# Fitting a minibinder to a four-helix bundle

A hydrophobic patch ringed by charges poses a double problem: a partner must cover the nonpolar surface while satisfying the polar groups around it. Such a site lies on a four helix bundle protein from Candidatus Firestonebacteria bacterium RIFOXYC2_FULL_39_67, approached here with a 72-residue minibinder. All the structures and binding changes described are computational predictions, not laboratory observations.

Target sequence: MKKKSNEVNEEPAKYFDLEDRTLKYAKDTLGFLKKVNRGIENQEFIKQLARSSSSVGANYIEANNYLSKKDFALRIGICKKEAKESGYWLKLIDIDNKNEVVVKMHQSLLKETNELVLIFAAILRKVKQ

Starting binder: MPLDPERYRGSPDGNLEFIAPAAALIVTAYLDSRSPEELARRIDEGRRGFGDDRALQEAFLEMAEEVLAELQ

Structure prediction before any mutation:
Amino acid sequence: MKKKSNEVNEEPAKYFDLEDRTLKYAKDTLGFLKKVNRGIENQEFIKQLARSSSSVGANYIEANNYLSKKDFALRIGICKKEAKESGYWLKLIDIDNKNEVVVKMHQSLLKETNELVLIFAAILRKVKQ
Amino acid sequence: MPLDPERYRGSPDGNLEFIAPAAALIVTAYLDSRSPEELARRIDEGRRGFGDDRALQEAFLEMAEEVLAELQ
């Protein structure tokens, strides 16, 4: 009752439109990447994460242009792989643990990445039935 | 954007335009819920997102049962 999160439901748009959700994920990742340090090793992780995180939504858009159930499943499999790869780069990126904004962005992206992986896994399981 | 029941018309079994948003709703509800009561409430809210279409609502609940069993 005291928590502002008593209205804990996400906006309906989030769960209705994976195209919008994956686009937001890519945009949020880009915003995070603008705030991480640009040391030599981070530069490579930044490039890899930018590619993989944007590829999730790009491949989901292609999945919605499917020619067959098999084609759709193939594209969703790629979405899942790109999301898992994004999680890997997020874990490798060095962040300033004293910057609360960056830490919260990183934690939020890790959470969303895990959710997307599980969502794509659920889609794949249902499609293969 | 709210669900458009006409997009799911026809066989709900194998309907890809139904499966994706249903999976998103169910997985998110599971991961965001702190109690069985909250999970049940979130699943019920997702069910109602399919409007008056009883076949779609029942397909959603069946999928929720399957997905939640896998996650638990």

At the outset, binder helix 1 lays I19, A20, A23, A24 and V27 across a surface that includes the target's L118, I119 and I123. Binder helix 3 offers E66 and E70 to the target's K126 and R125. Each round tests one or more swaps in the binder against the parent, the best design so far.

## Helix 1 and its surroundings

Round 1 makes the swap P21D, and the variant is predicted to gain affinity. The proline only grazes the target's Y15 and F16, whereas the aspartate rests against target D17 and hydrogen-bonds to the backbone of target L18. That bond plausibly outweighs the cost of bringing like charges together. The pose also shifts, drawing the binder's M1 and L3 onto the target while loosening some helical packing. P21D joins the parent.

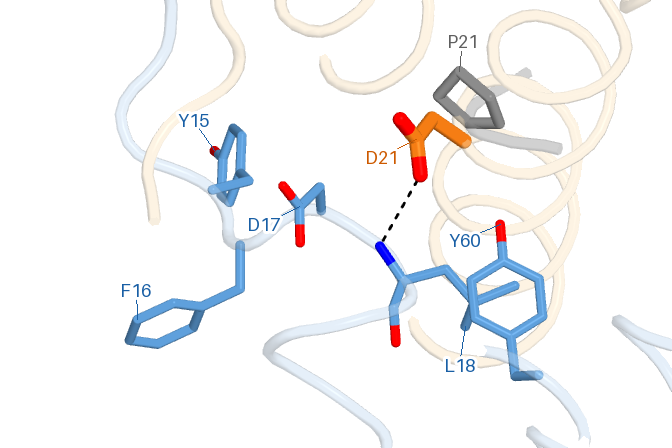
P21D near target Y15, F16, D17 and L18, with the old side chain gray, the new one orange and the target's residues blue. These views use one predicted model apiece and draw its polar contacts as dashes; a bond that most other predictions lack is treated as absent in the text.

With L16Y and E70D, in round 2, the binder likely ranks alongside the parent. Tyrosine touches the target's K69 and F72 as leucine does, and the shorter acid still forms a salt bridge with target R125. Both replacements appear to do the old jobs, and neither is kept.

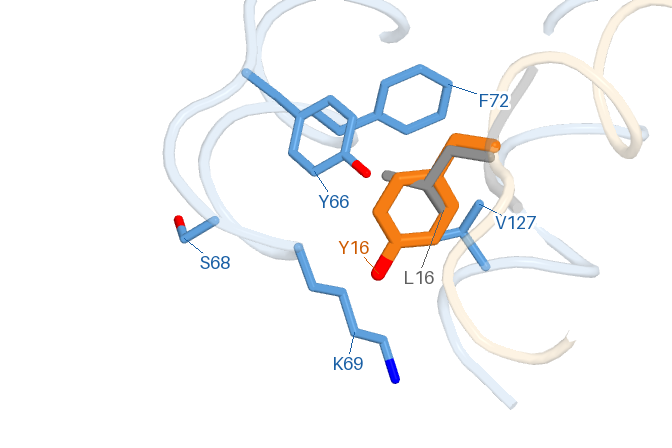
L16Y beside target Y66, K69, F72 and V127.

Round 3 combines A24L and D32V, which produce looser predicted binding. The binder's A24 sits against target I119, but leucine instead meets target F16, D17, L18 and R21 in a shifted pose. Valine gives up the salt bridge from binder D32 to target K111 and makes no lasting contact. Crowding, the lost polar partner or both may be responsible, and the parent stands.

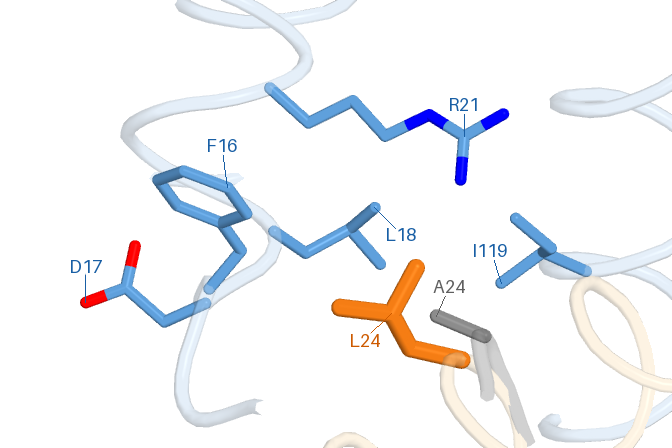
A24L among target F16, D17, L18, R21 and I119.

## The C-terminal end of helix 1

Round 4 brings L31R and D32N, and one would expect this variant to bind more tightly. Arginine preserves the leucine's packing against target E115 and L118 and adds a hydrogen bond to target N114. The binder's D32 pairs with target K111 but lies close to the like charge of target E115; neutral asparagine hydrogen-bonds to both. The pair seems better suited to this mixed-charge rim, even though binder M1 and L3 lose their contacts. Both swaps are carried forward, with their separate contributions unknown.

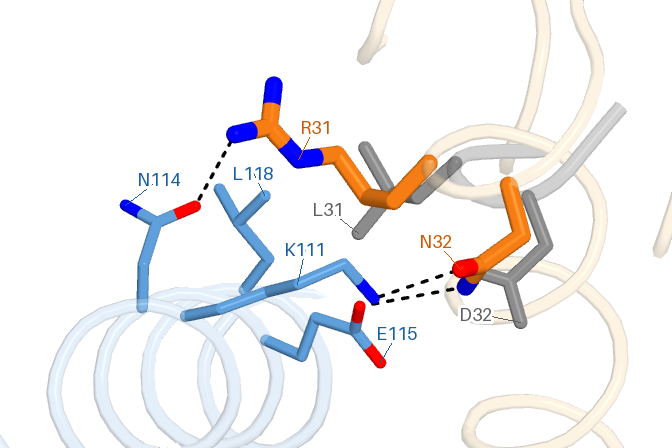
L31R and D32N facing target K111, N114, E115 and L118.

Under T28A, R31K and E70D, in round 5, modelled binding is worse. Alanine cannot make the threonine's hydrogen bond to target R21. Lysine retains contact with target E115 but loses target N114 and L118, and binder N32 no longer bonds to E115. Since the binder's D70 still pairs with target R125, the helix 1 losses are the likelier cause. The swaps are dropped.

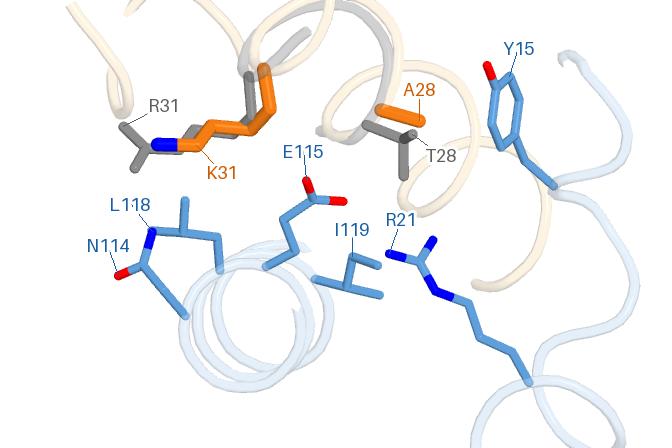
R31K and T28A with target R21, N114, E115 and L118.

## The binder's opening loop and helical faces

The likely effect of R7W and E17K, in round 6, is that predicted binding gets neither stronger nor weaker. Tryptophan, like the arginine it replaces, only brushes target D17. Lysine forms a new salt bridge with that aspartate, but a charge pair at an exposed edge may do little more than repay the water it displaces. The parent is unchanged.

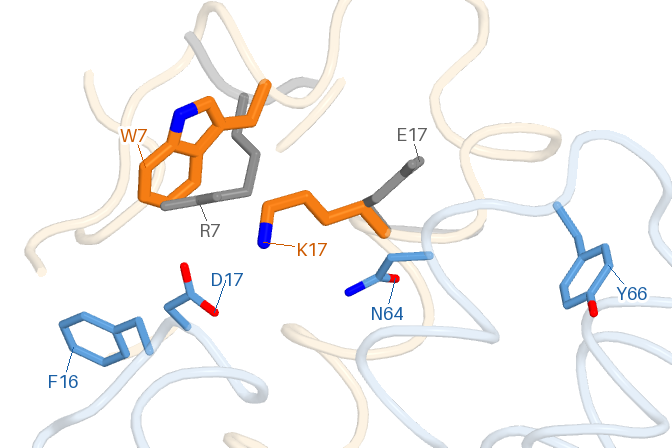
E17K and R7W near target F16, D17, N64 and Y66.

Round 7 tests R7V and V27Y, a variant predicted to lose much of its affinity. Binder position 7 gives up only a marginal contact. At binder position 27, valine nestles against target L118 and I119, whereas tyrosine leaves them to touch target A122 and hydrogen-bond to target R125. The pose shifts, suggesting that the ring is too large for the valine's place. Neither swap is retained.

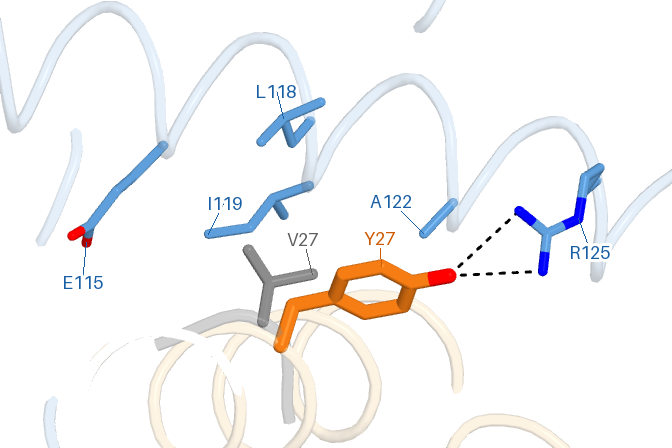
V27Y with target L118, I119, A122 and R125.

With E17A alone, in round 8, the binder likely ranks level with the parent. Neither glutamate nor alanine holds a lasting contact with the target, so this side chain appears dispensable here. The parent keeps its glutamate.

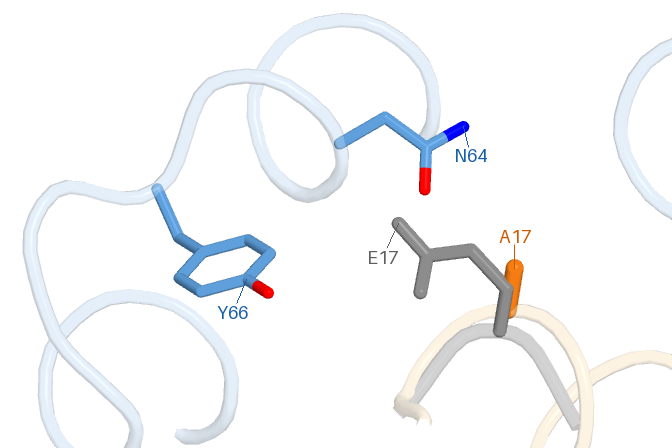
E17A near target N64 and Y66.

D4L and E70Y, in round 9, produce equivalent predicted binding. Leucine grazes target F16 from a position that previously had no stable contact. Tyrosine lies against target R125 without the glutamate's salt bridge, hinting that packing can stand in for charge pairing there. Neither is adopted.

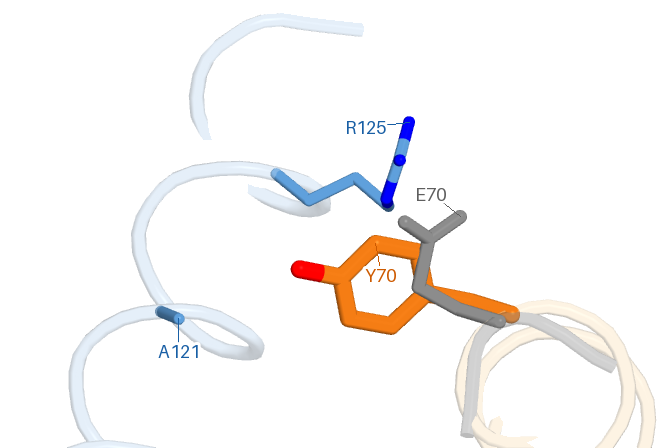
E70Y beside target A121 and R125.

Round 10 makes the swap A24D, and one would expect it to bind just as tightly as the parent. Aspartate keeps the alanine's contact with target I119, reaches target L18 and forms a salt bridge with target R21. The cost of partly burying a charge may cancel these gains, and binder D21 and L25 both lose touch with target F16. Alanine stays.

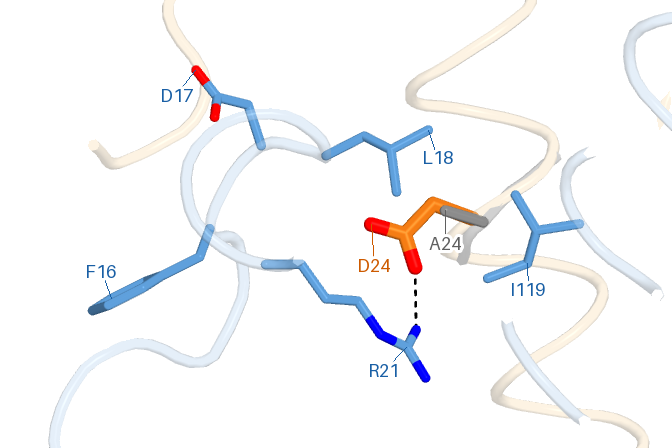
A24D among target L18, R21 and I119.

## The N-terminus and helix 3

Under P2Y, in round 11, computed binding is unaffected. Proline scarcely reaches target F16, while tyrosine leans on target Y15 and makes a backbone-to-backbone hydrogen bond with F16. The added contacts bring no evident benefit, perhaps because ordering a flexible terminus has a price. The swap is set aside.

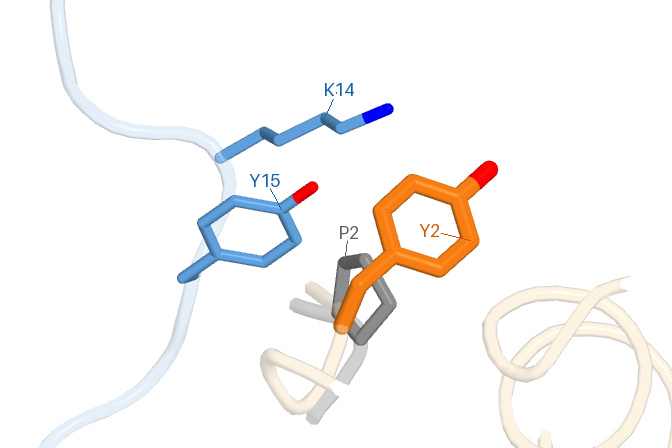
P2Y next to target K14 and Y15.

The predicted effect of E17A and E70P, in round 12, is that binding gets stronger. Binder position 17 remains out of contact, and proline touches target R125 without the salt bridge. Elsewhere, binder M1 settles against target K14 and Y15, and binder E66 rests against target K126. Because E17A alone was predicted to be neutral, the proline or the combination seems responsible, though the local contacts do not explain why. Both swaps enter the parent.

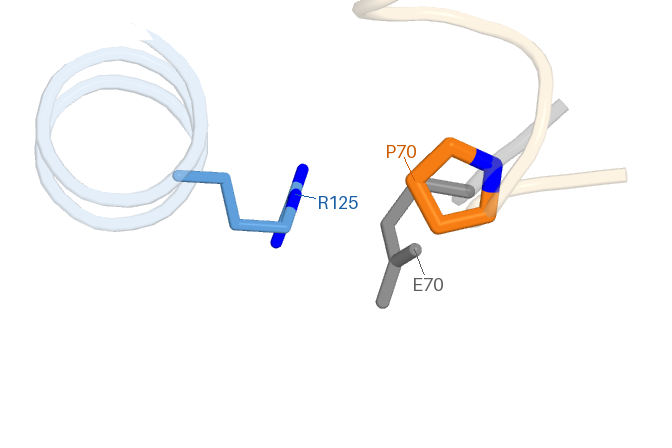
E70P beside target R125.

Round 13 introduces P2R, N15I and P70E, and the variant is predicted to gain affinity. In this parent, binder P2 already makes the backbone hydrogen bond with target F16; arginine preserves it while exchanging contact with target Y15 for K14. Neither asparagine nor isoleucine at binder position 15 engages the target, and glutamate restores the salt bridge to target R125. Binder M1 moves onto target D17, L18 and R21. The reseated terminus and the recovered charge pair may both help, but no swap is isolated. All three are carried forward.

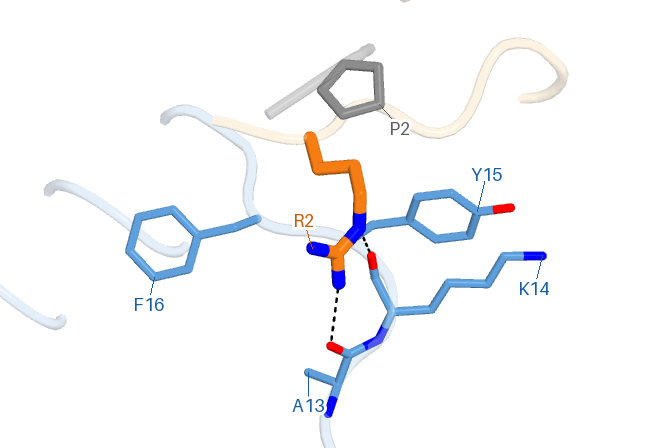
P2R along target A13, K14, Y15 and F16.

## The helical contacts with the target's C-terminal stretch

With E66D and E70Q, in round 14, the binder likely ranks far below the parent. Aspartate still pairs with target K126 but loses the glutamate's hydrogen bond to target Q129, presumably for lack of reach. Glutamine turns the salt bridge with target R125 into a hydrogen bond, and the distant binder M1 loses its contacts. Since earlier variants tolerate an uncharged position 70, that lost charge is unlikely to be the whole explanation. The parent stands.

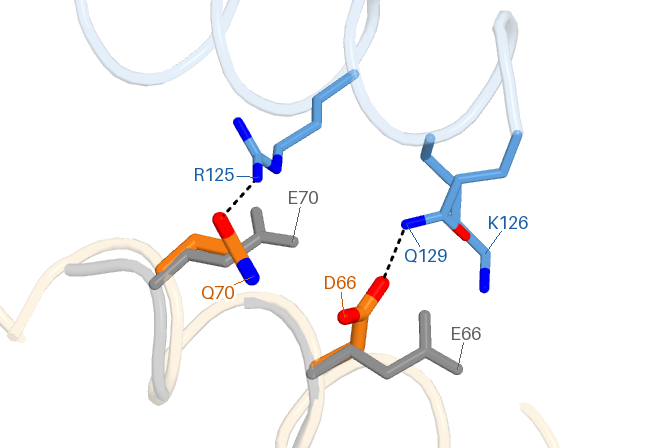
E66D and E70Q with target R125, K126 and Q129, the old binder laid onto the new pose.

A24L and V27L, in round 15, produce far looser predicted binding. The parent's alanine and valine both sit against target I119, with the valine also touching target L118. The variant has no reliably modelled placement, so its contacts cannot be read. Overfilling a close-fitting surface is a reasonable inference, consistent with rounds 3 and 7. Both swaps are discarded.

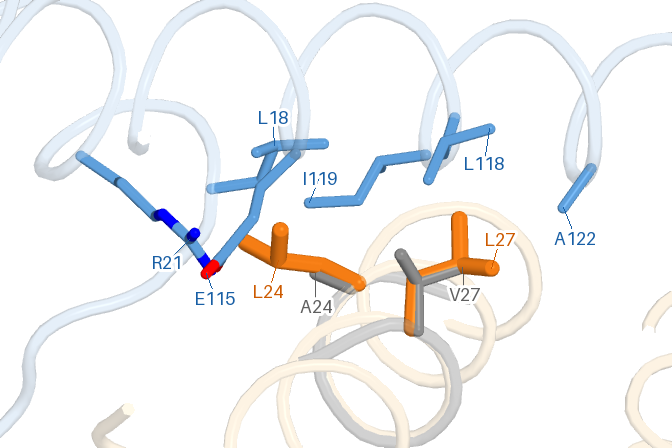
V27L and A24L near target L18, L118 and I119, the variant laid onto the earlier design's pose.

## The N-terminus against the target's loop

Round 16 combines M1Q, D4F and D21M, and one would expect the variant to bind more weakly. Glutamine loses the methionine's hold on target D17, L18 and R21, and phenylalanine loses the aspartate's contact with target Y15. Methionine at binder position 21 touches target F16 but forfeits the hydrogen bond to the target L18 backbone. The pose shifts, and these losses seem to outweigh any relief of repulsion from target D17. None of the swaps is kept.

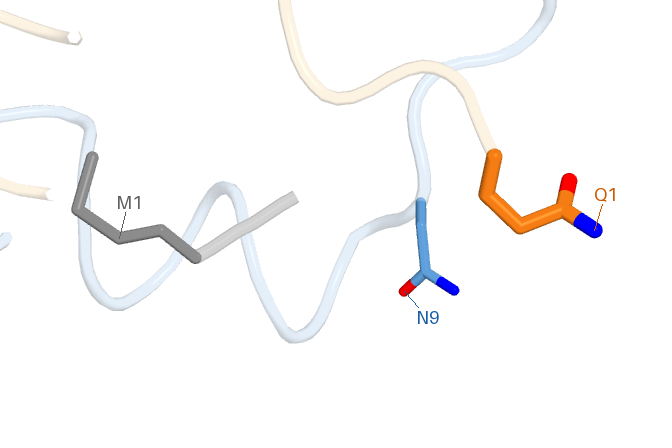
M1Q with target N9, the old binder laid onto the new pose.

Under L3F and D4F, in round 17, modelled binding is much worse. The parent's L3 and D4 lie against target D17 and Y15, respectively, but neither phenylalanine finds a stable partner. The pose shifts and binder M1 comes away too, suggesting that the terminus cannot seat this pair of rings. The parent is retained.

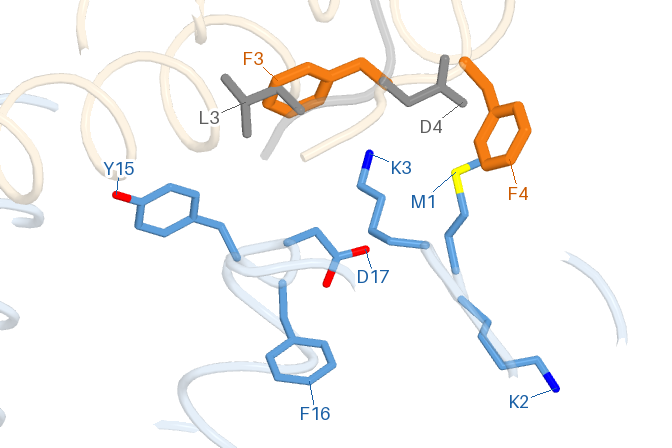
L3F and D4F with target Y15, F16 and D17.

The expected effect of M1I and E66D, in round 18, is that binding gets far weaker. In a shifted pose, isoleucine touches target K126, away from the methionine's site, and binder R2, L3 and D4 lose contacts with the target's loop. Aspartate again keeps the bridge to target K126 while missing target Q129. Either change could be responsible, and neither is adopted.

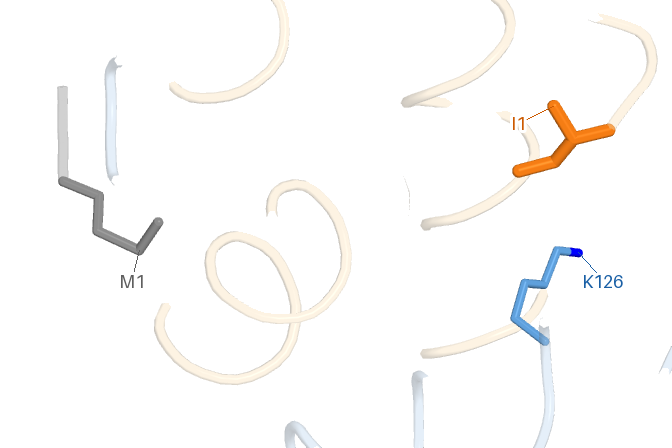
M1I beside target K126, the old binder laid onto the new pose.

Round 19 tests L3M and R31Y, a variant predicted to lose affinity by a wide margin. Methionine lacks the leucine's contact with target D17, and binder M1 detaches as well. Tyrosine preserves the hydrogen bond to target N114 and the contact with target E115, but trades target L118 for K111. It also removes a positive charge beside E115, so the damage may arise at either position. The parent stands.

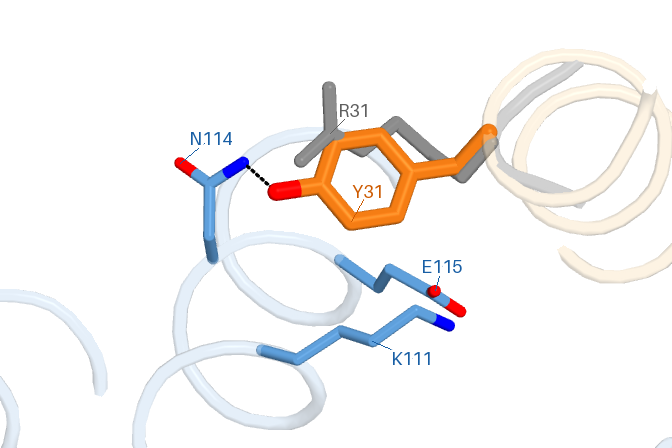
R31Y with target K111, N114 and E115, the old binder laid onto the new pose.

## What the site asks of a binder

The best design is the one from round 13, carrying P2R, N15I, E17A, P21D, L31R and D32N. It is predicted to bind far better than the start, with a confidently modelled interface.

Final binder: MRLDPERYRGSPDGILAFIADAAALIVTAYRNSRSPEELARRIDEGRRGFGDDRALQEAFLEMAEEVLAELQ

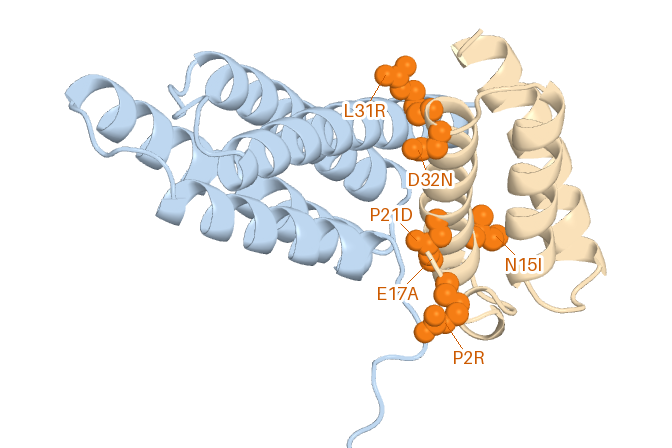
The whole final complex, with the target pale blue, the binder pale orange and the side chains that differ from the start as orange spheres.

At the centre, the predictions favor compact nonpolar side chains: binder I19 and A20 against target I123, and binder A24 and V27 against target I119. Around them they favor well-placed hydrogen-bonding groups, with binder D21 at the target L18 backbone and binder T28 at target R21. Binder R31 and neutral N32 suit the rim formed by target K111, N114 and E115.

On helix 3, the favored E66 is long enough to reach both target K126 and Q129, while binder position 70 accepts varied chemistry against target R125. The binder's N-terminus is best kept as M1, R2, L3 and D4, stretched along the target's loop with M1 reaching L18 and R21.

The changes to avoid, judging from swaps made in combination, are bulky hydrophobic residues at binder positions 24 and 27, a shortened acid at 66, and replacements that lift the N-terminus off the target. Extra contacts alone are no guarantee of better predicted binding; the models favor those that leave the central fit intact.